Biochemist: The target is a C40 family peptidase from Enterobacterales: MSKFYSKWKGVKYKWGGTSMAGIDCSAFTREAFKKLHISLPRTTTEQIKHGTEVQKSNLKIGDLVFFKTTPQQRHVGIYVGNGKFMHASSSKGVTISSLDNPYWVEHYELSKRITS

The starting nanobody, numbered sequentially along its chain: QVQLQESGGGLVQAGGSLRLSCAASGGVDSLVAMAWFRQAPGKAREFAAGILIVFDVGDYEDSVKGRFTISRDNAKNTMYLQMNSLKPEDTAVYYCAASRRFRMDLRWKPGKRNYWGKGTQVTVSS

Structural biologist: All structures and outcomes here are model predictions, untested by experiment.

Biochemist: Does L52→R in the binder's CDR2 weaken or strengthen its predicted grip?

Structural biologist: Weakens it greatly. L52 rests against target I61, whereas the arginine candidate has no reliable pose. A charge probably suits that nonpolar partner poorly.

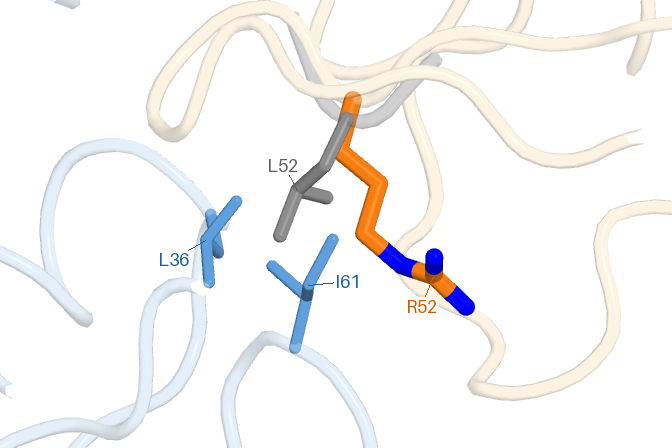
L52→R near target L36 and I61, with the old side chain gray, the new orange and target residues blue. Here and below, any dashes link polar atoms that lie close in one sampled model; the discussion ignores those that don't recur across predictions.

Biochemist: Is modelled binding impaired by F55→H, also in CDR2?

Structural biologist: Yes, severely. F55 nestles among target F4, A32, L36, I78 and M86. With histidine, no convincing complex forms, suggesting this hydrophobic pocket rejects a smaller, more polar ring.

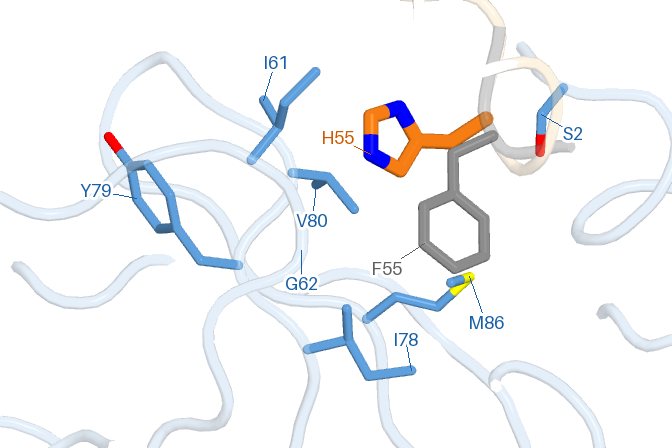
F55→H overlaid on the earlier pose, near target I61, I78, V80 and M86.

Biochemist: What's the predicted verdict on L31→V, F55→E and R107→N?

Structural biologist: Very unfavorable, with no dependable pose. L31 has no stable contact, and CDR3's R107 lies near the like-charged target K60. I suspect the carboxylate replacing F55, though the mutations aren't separated.

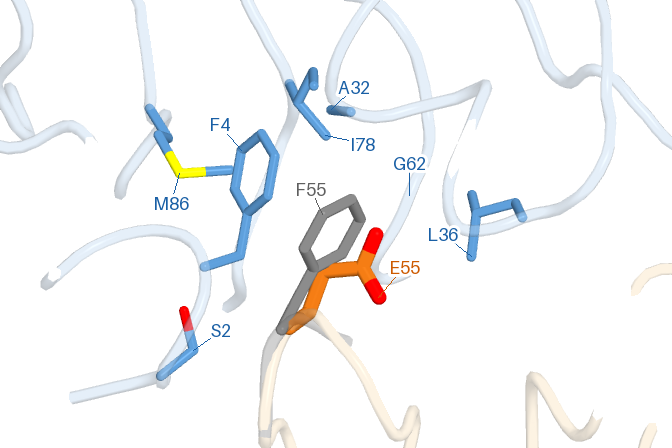
F55→E overlaid on the earlier pose, near target F4, A32, L36 and I78.

Biochemist: What do V32→D, R101→Q and R107→E do to computed affinity?

Structural biologist: Reduce it sharply, leaving the placement uncertain. CDR1's V32 leans on target L36 and H37, while R101 only grazes target S116. Charging that valine's site may outweigh any relief near target K60.

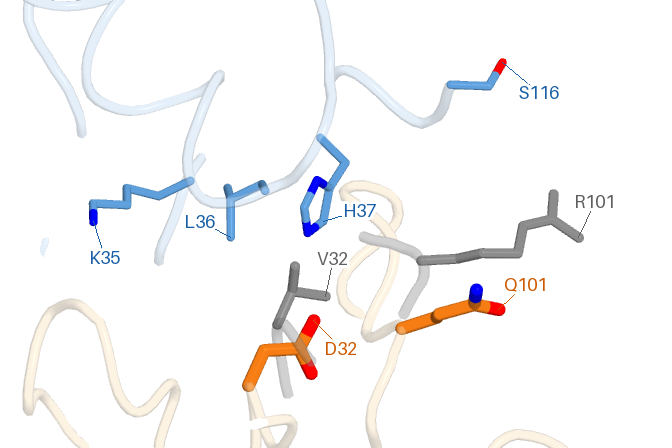
V32→D and R101→Q with target K35, L36, H37 and S116.

Biochemist: Are D29→N, V32→Y and F55→L favorable or unfavorable for predicted binding?

Structural biologist: Strongly unfavorable, again without a trustworthy pose. D29 has no lasting contact. Tyrosine might crowd the valine's spot, or leucine might underfill the phenylalanine's pocket.

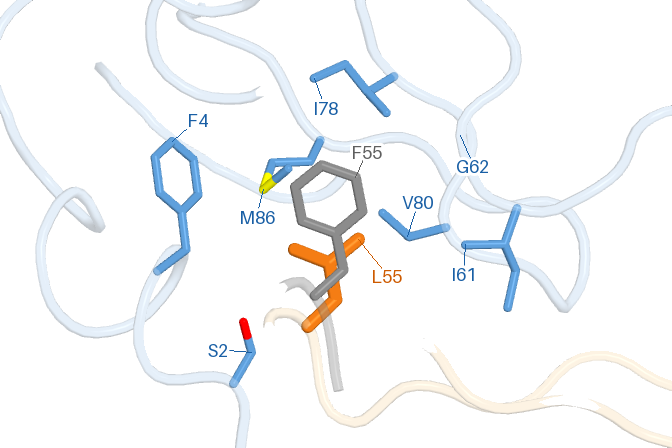
F55→L near target F4, I78, V80 and M86.

Biochemist: Claim: the candidate with V57→M and M104→G is expected to bind about as well as the running best. True or false?

Structural biologist: False; it's predicted to bind better and becomes the running best. Methionine keeps V57's contacts with target I61 and V80. Position 104 trades packing on I61 for a backbone hydrogen bond to target R113. Binder R100 gains a backbone hydrogen bond to target H37, and D105 meets target K60, though F102 leaves target F33. Glycine may let CDR3 resettle.

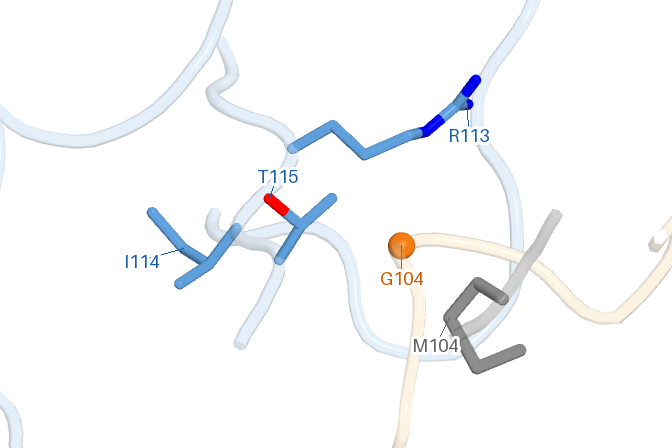
M104→G, with the old binder overlaid on the new pose, near target R113, I114 and T115.

Biochemist: Do F102→L, R103→W and G104→A loosen or tighten the modelled grip?

Structural biologist: Loosen it. F102 touches target L36, I38 and G62 and makes backbone hydrogen bonds with S116; leucine keeps only I38. Residue 103 still just brushes target T115, and alanine trades glycine's hydrogen bond for packing on T115. The R100 and D105 contacts vanish too, so blame is hard to assign.

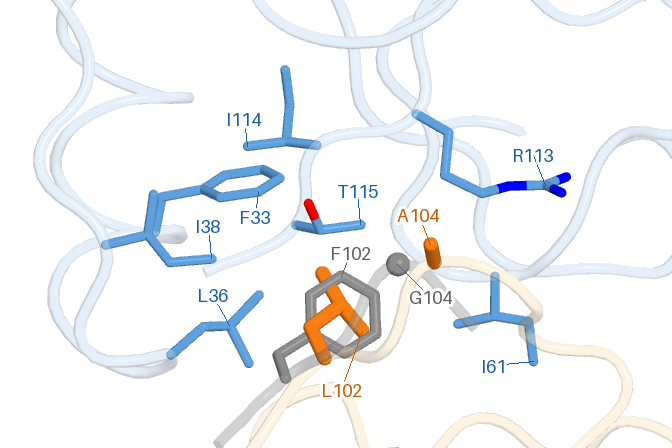
F102→L and G104→A near target L36, I38, R113 and T115.

Biochemist: Does K109→R impair predicted binding?

Structural biologist: No, it's preserved, and the running best stands. Neither residue holds a contact with the target, and R100's hydrogen bond disappears at no evident cost.

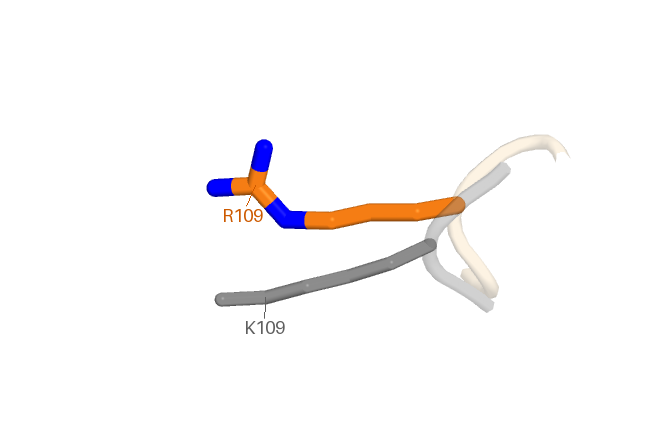
K109→R, with no target residue close enough to draw.

Biochemist: What's the computed binding verdict on F102→M and R103→V?

Structural biologist: Unfavorable: weaker binding. Methionine still reaches target L36, I38 and G62, but the S116 hydrogen bonds go, as does R100's. Residue 103 stays marginal. A rigid ring at 102 may hold the loop better, although 103 changes too.

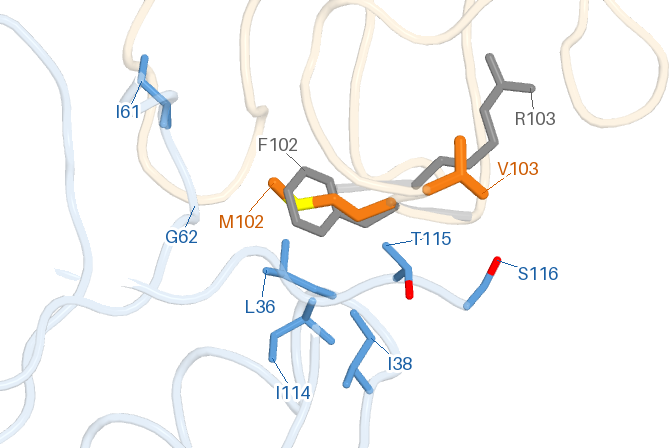
F102→M and R103→V near target L36, I38, G62 and S116.

Biochemist: How do V54→Y, D59→S and R107→K affect predicted affinity?

Structural biologist: They reduce it. V54 contacts target F4 and K35 and makes a backbone hydrogen bond to S2. Tyrosine keeps K35 but exchanges the rest for a backbone bond with F4, perhaps because of its bulk. Residue 59 remains peripheral, and K107 sits clear of target K60.

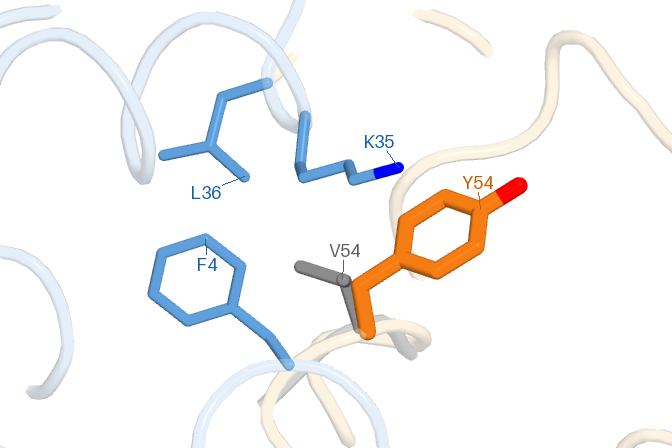
V54→Y near target F4, K35 and L36.

Biochemist: Are M57→V, D105→G and K109→R favorable for modelled binding?

Structural biologist: Favorable, and all three carry forward. Valine keeps target I61 but loses V80, and R109 makes no steady contact. Position 105 swaps contact with target K60 for a backbone hydrogen bond with I61, while R107 no longer crowds K60's positive charge. That rearrangement may account for the gain.

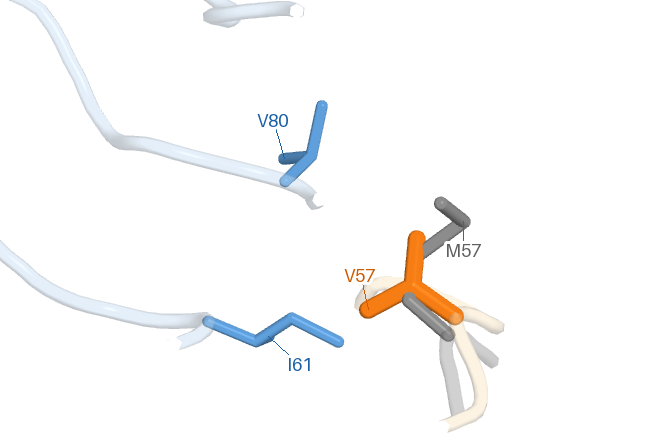
M57→V near target I61 and V80.

Biochemist: Claim: F102→Y leaves predicted binding about equal to the running best's. True?

Structural biologist: True, so it isn't kept. Tyrosine preserves phenylalanine's contacts, adds target I114 and hydrogen-bonds to target I61's backbone. Those extras bring no clear benefit, so the shared ring seems to be what counts.

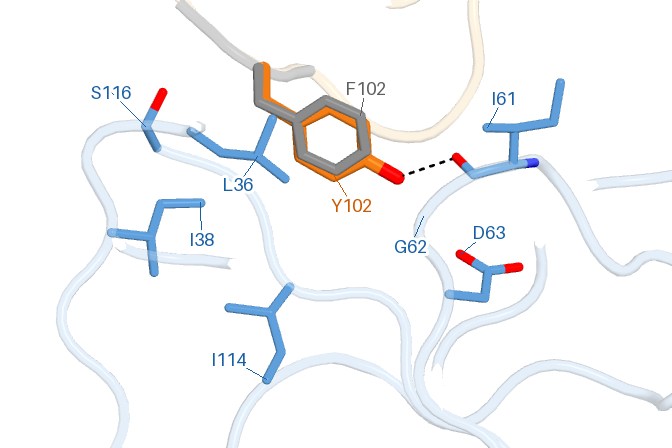
F102→Y near target L36, I38, I61 and I114.

Biochemist: Does R100→S weaken or strengthen the computed grip?

Structural biologist: Neither, and the running best stays. The hydrogen bond to target H37 fades to a glancing touch, while V54 and F55 gain backbone bonds to target S2. The arginine looks dispensable.

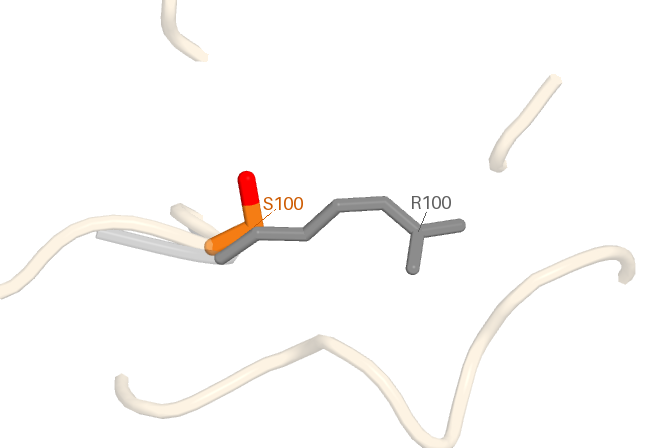
R100→S, with no target residue within drawing range.

Biochemist: Is predicted binding impaired by G105→D?

Structural biologist: Not at all; it's enhanced, giving a new running best. The backbone bond with target I61 gives way to a salt bridge with target K60, and that charge pairing plausibly helps here. F55 also shifts from target L36 toward V80.

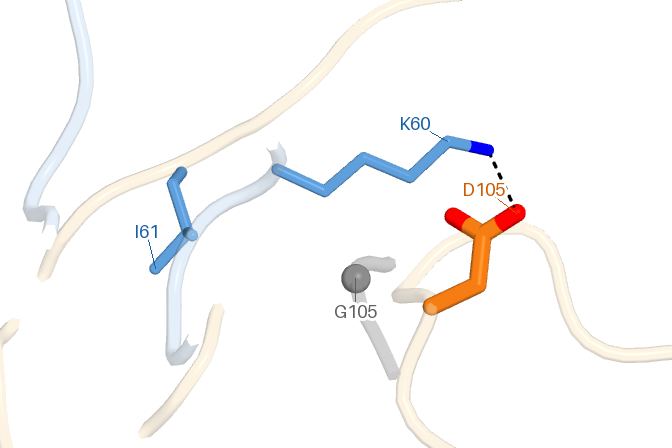
G105→D near target K60 and I61.

Biochemist: And the modelled verdict on F55→H, R103→N and D105→S?

Structural biologist: Much weaker binding, with no credible pose. R103 hardly touches the target, but serine cannot form D105's salt bridge, and histidine at 55 was already very damaging alone.

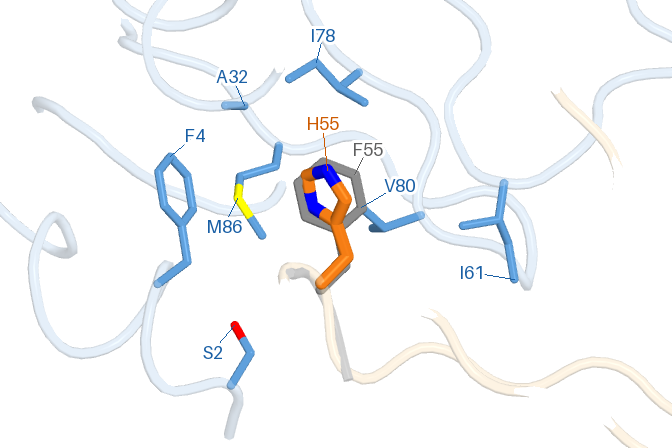
F55→H overlaid on the earlier pose, near target F4, A32, I78 and V80.

Biochemist: What does R113→Q, in the binder's CDR3, do to expected affinity?

Structural biologist: Raises the predicted affinity, so it's kept. Neither side chain steadily touches the target, so direct contacts don't explain it. Elsewhere, F55 moves from target F4 and M86 toward I61 and G62, and D105 now pairs with the target's own R113.

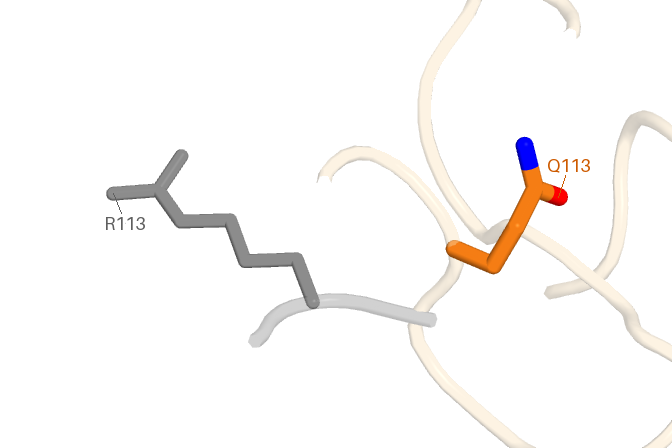
Binder R113→Q, with the old binder overlaid on the new pose and no target residue near enough to draw.

Biochemist: Are I53→T, F55→L and D105→N favorable or unfavorable in the predictions?

Structural biologist: Highly unfavorable; the binder finds no settled position. I53 has no regular contact, but leucine removes the pocket's aromatic ring and asparagine removes the charge facing target R113. Either could contribute.

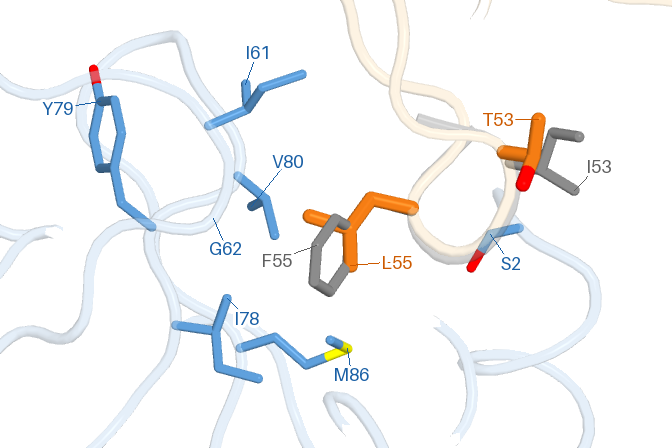
F55→L and I53→T with target I61, G62, I78 and V80.

Biochemist: Claim: with F102→Y, D105→G and N114→D, modelled binding roughly matches the running best's. True or false?

Structural biologist: False; it's predicted to improve, and all three are kept. Tyrosine retains target L36 and I38 but loses I114, glycine gives up the salt bridge, and binder residue 114 stays out of steady contact. The contacts don't explain this gain.

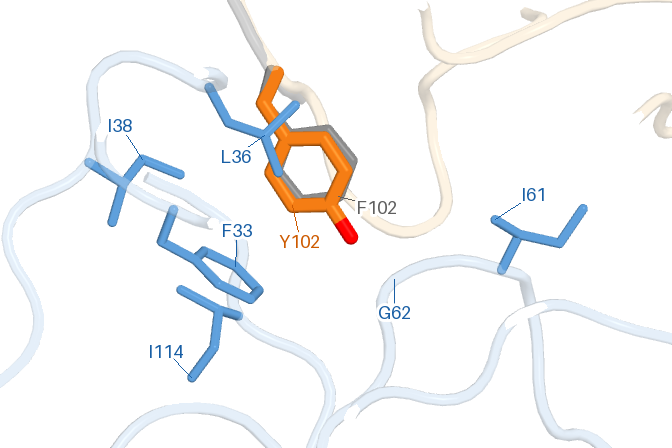
F102→Y near target L36, I38, I61 and I114.

Biochemist: Which design is best overall?

Structural biologist: That one, with a confident modelled interface and far better predicted binding than the start. It carries F102→Y, M104→G, D105→G, K109→R, R113→Q and N114→D: QVQLQESGGGLVQAGGSLRLSCAASGGVDSLVAMAWFRQAPGKAREFAAGILIVFDVGDYEDSVKGRFTISRDNAKNTMYLQMNSLKPEDTAVYYCAASRRYRGGLRWRPGKQDYWGKGTQVTVSS

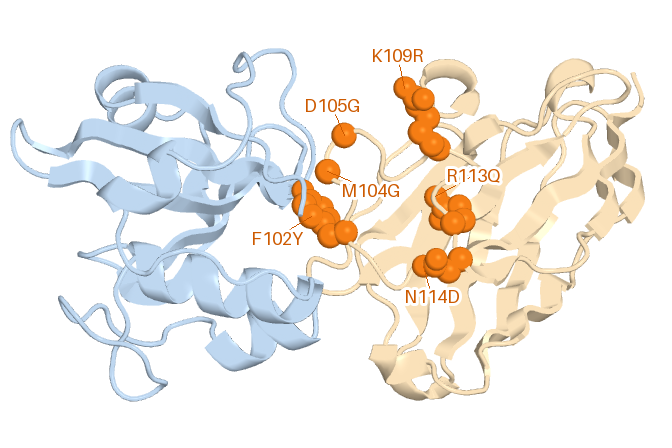
The final complex, target pale blue and binder pale orange, with side chains differing from the start as orange spheres.

Biochemist: What does this target want from a binder?

Structural biologist: The predictions favor a hydrophobic core built on binder F55, which ends up among target A32, L36, I61, G62, I78 and V80. Around it, they favor L52 and V57 against target I61, and compact valines at 32 and 54 beside target L36. In CDR3, they favor phenylalanine or tyrosine at 102, against target L36 and I38. Glycine at 104 accompanies a gain, though it's never tested alone. Position 105 depends on context: aspartate can pair with target K60 or R113, yet the best design has glycine.

They argue against a charge at 52 or histidine at 55. Less certainly, since those mutations come in groups, they disfavor other replacements at 55, charge or bulk at 32, bulk at 54, and losing the ring at 102.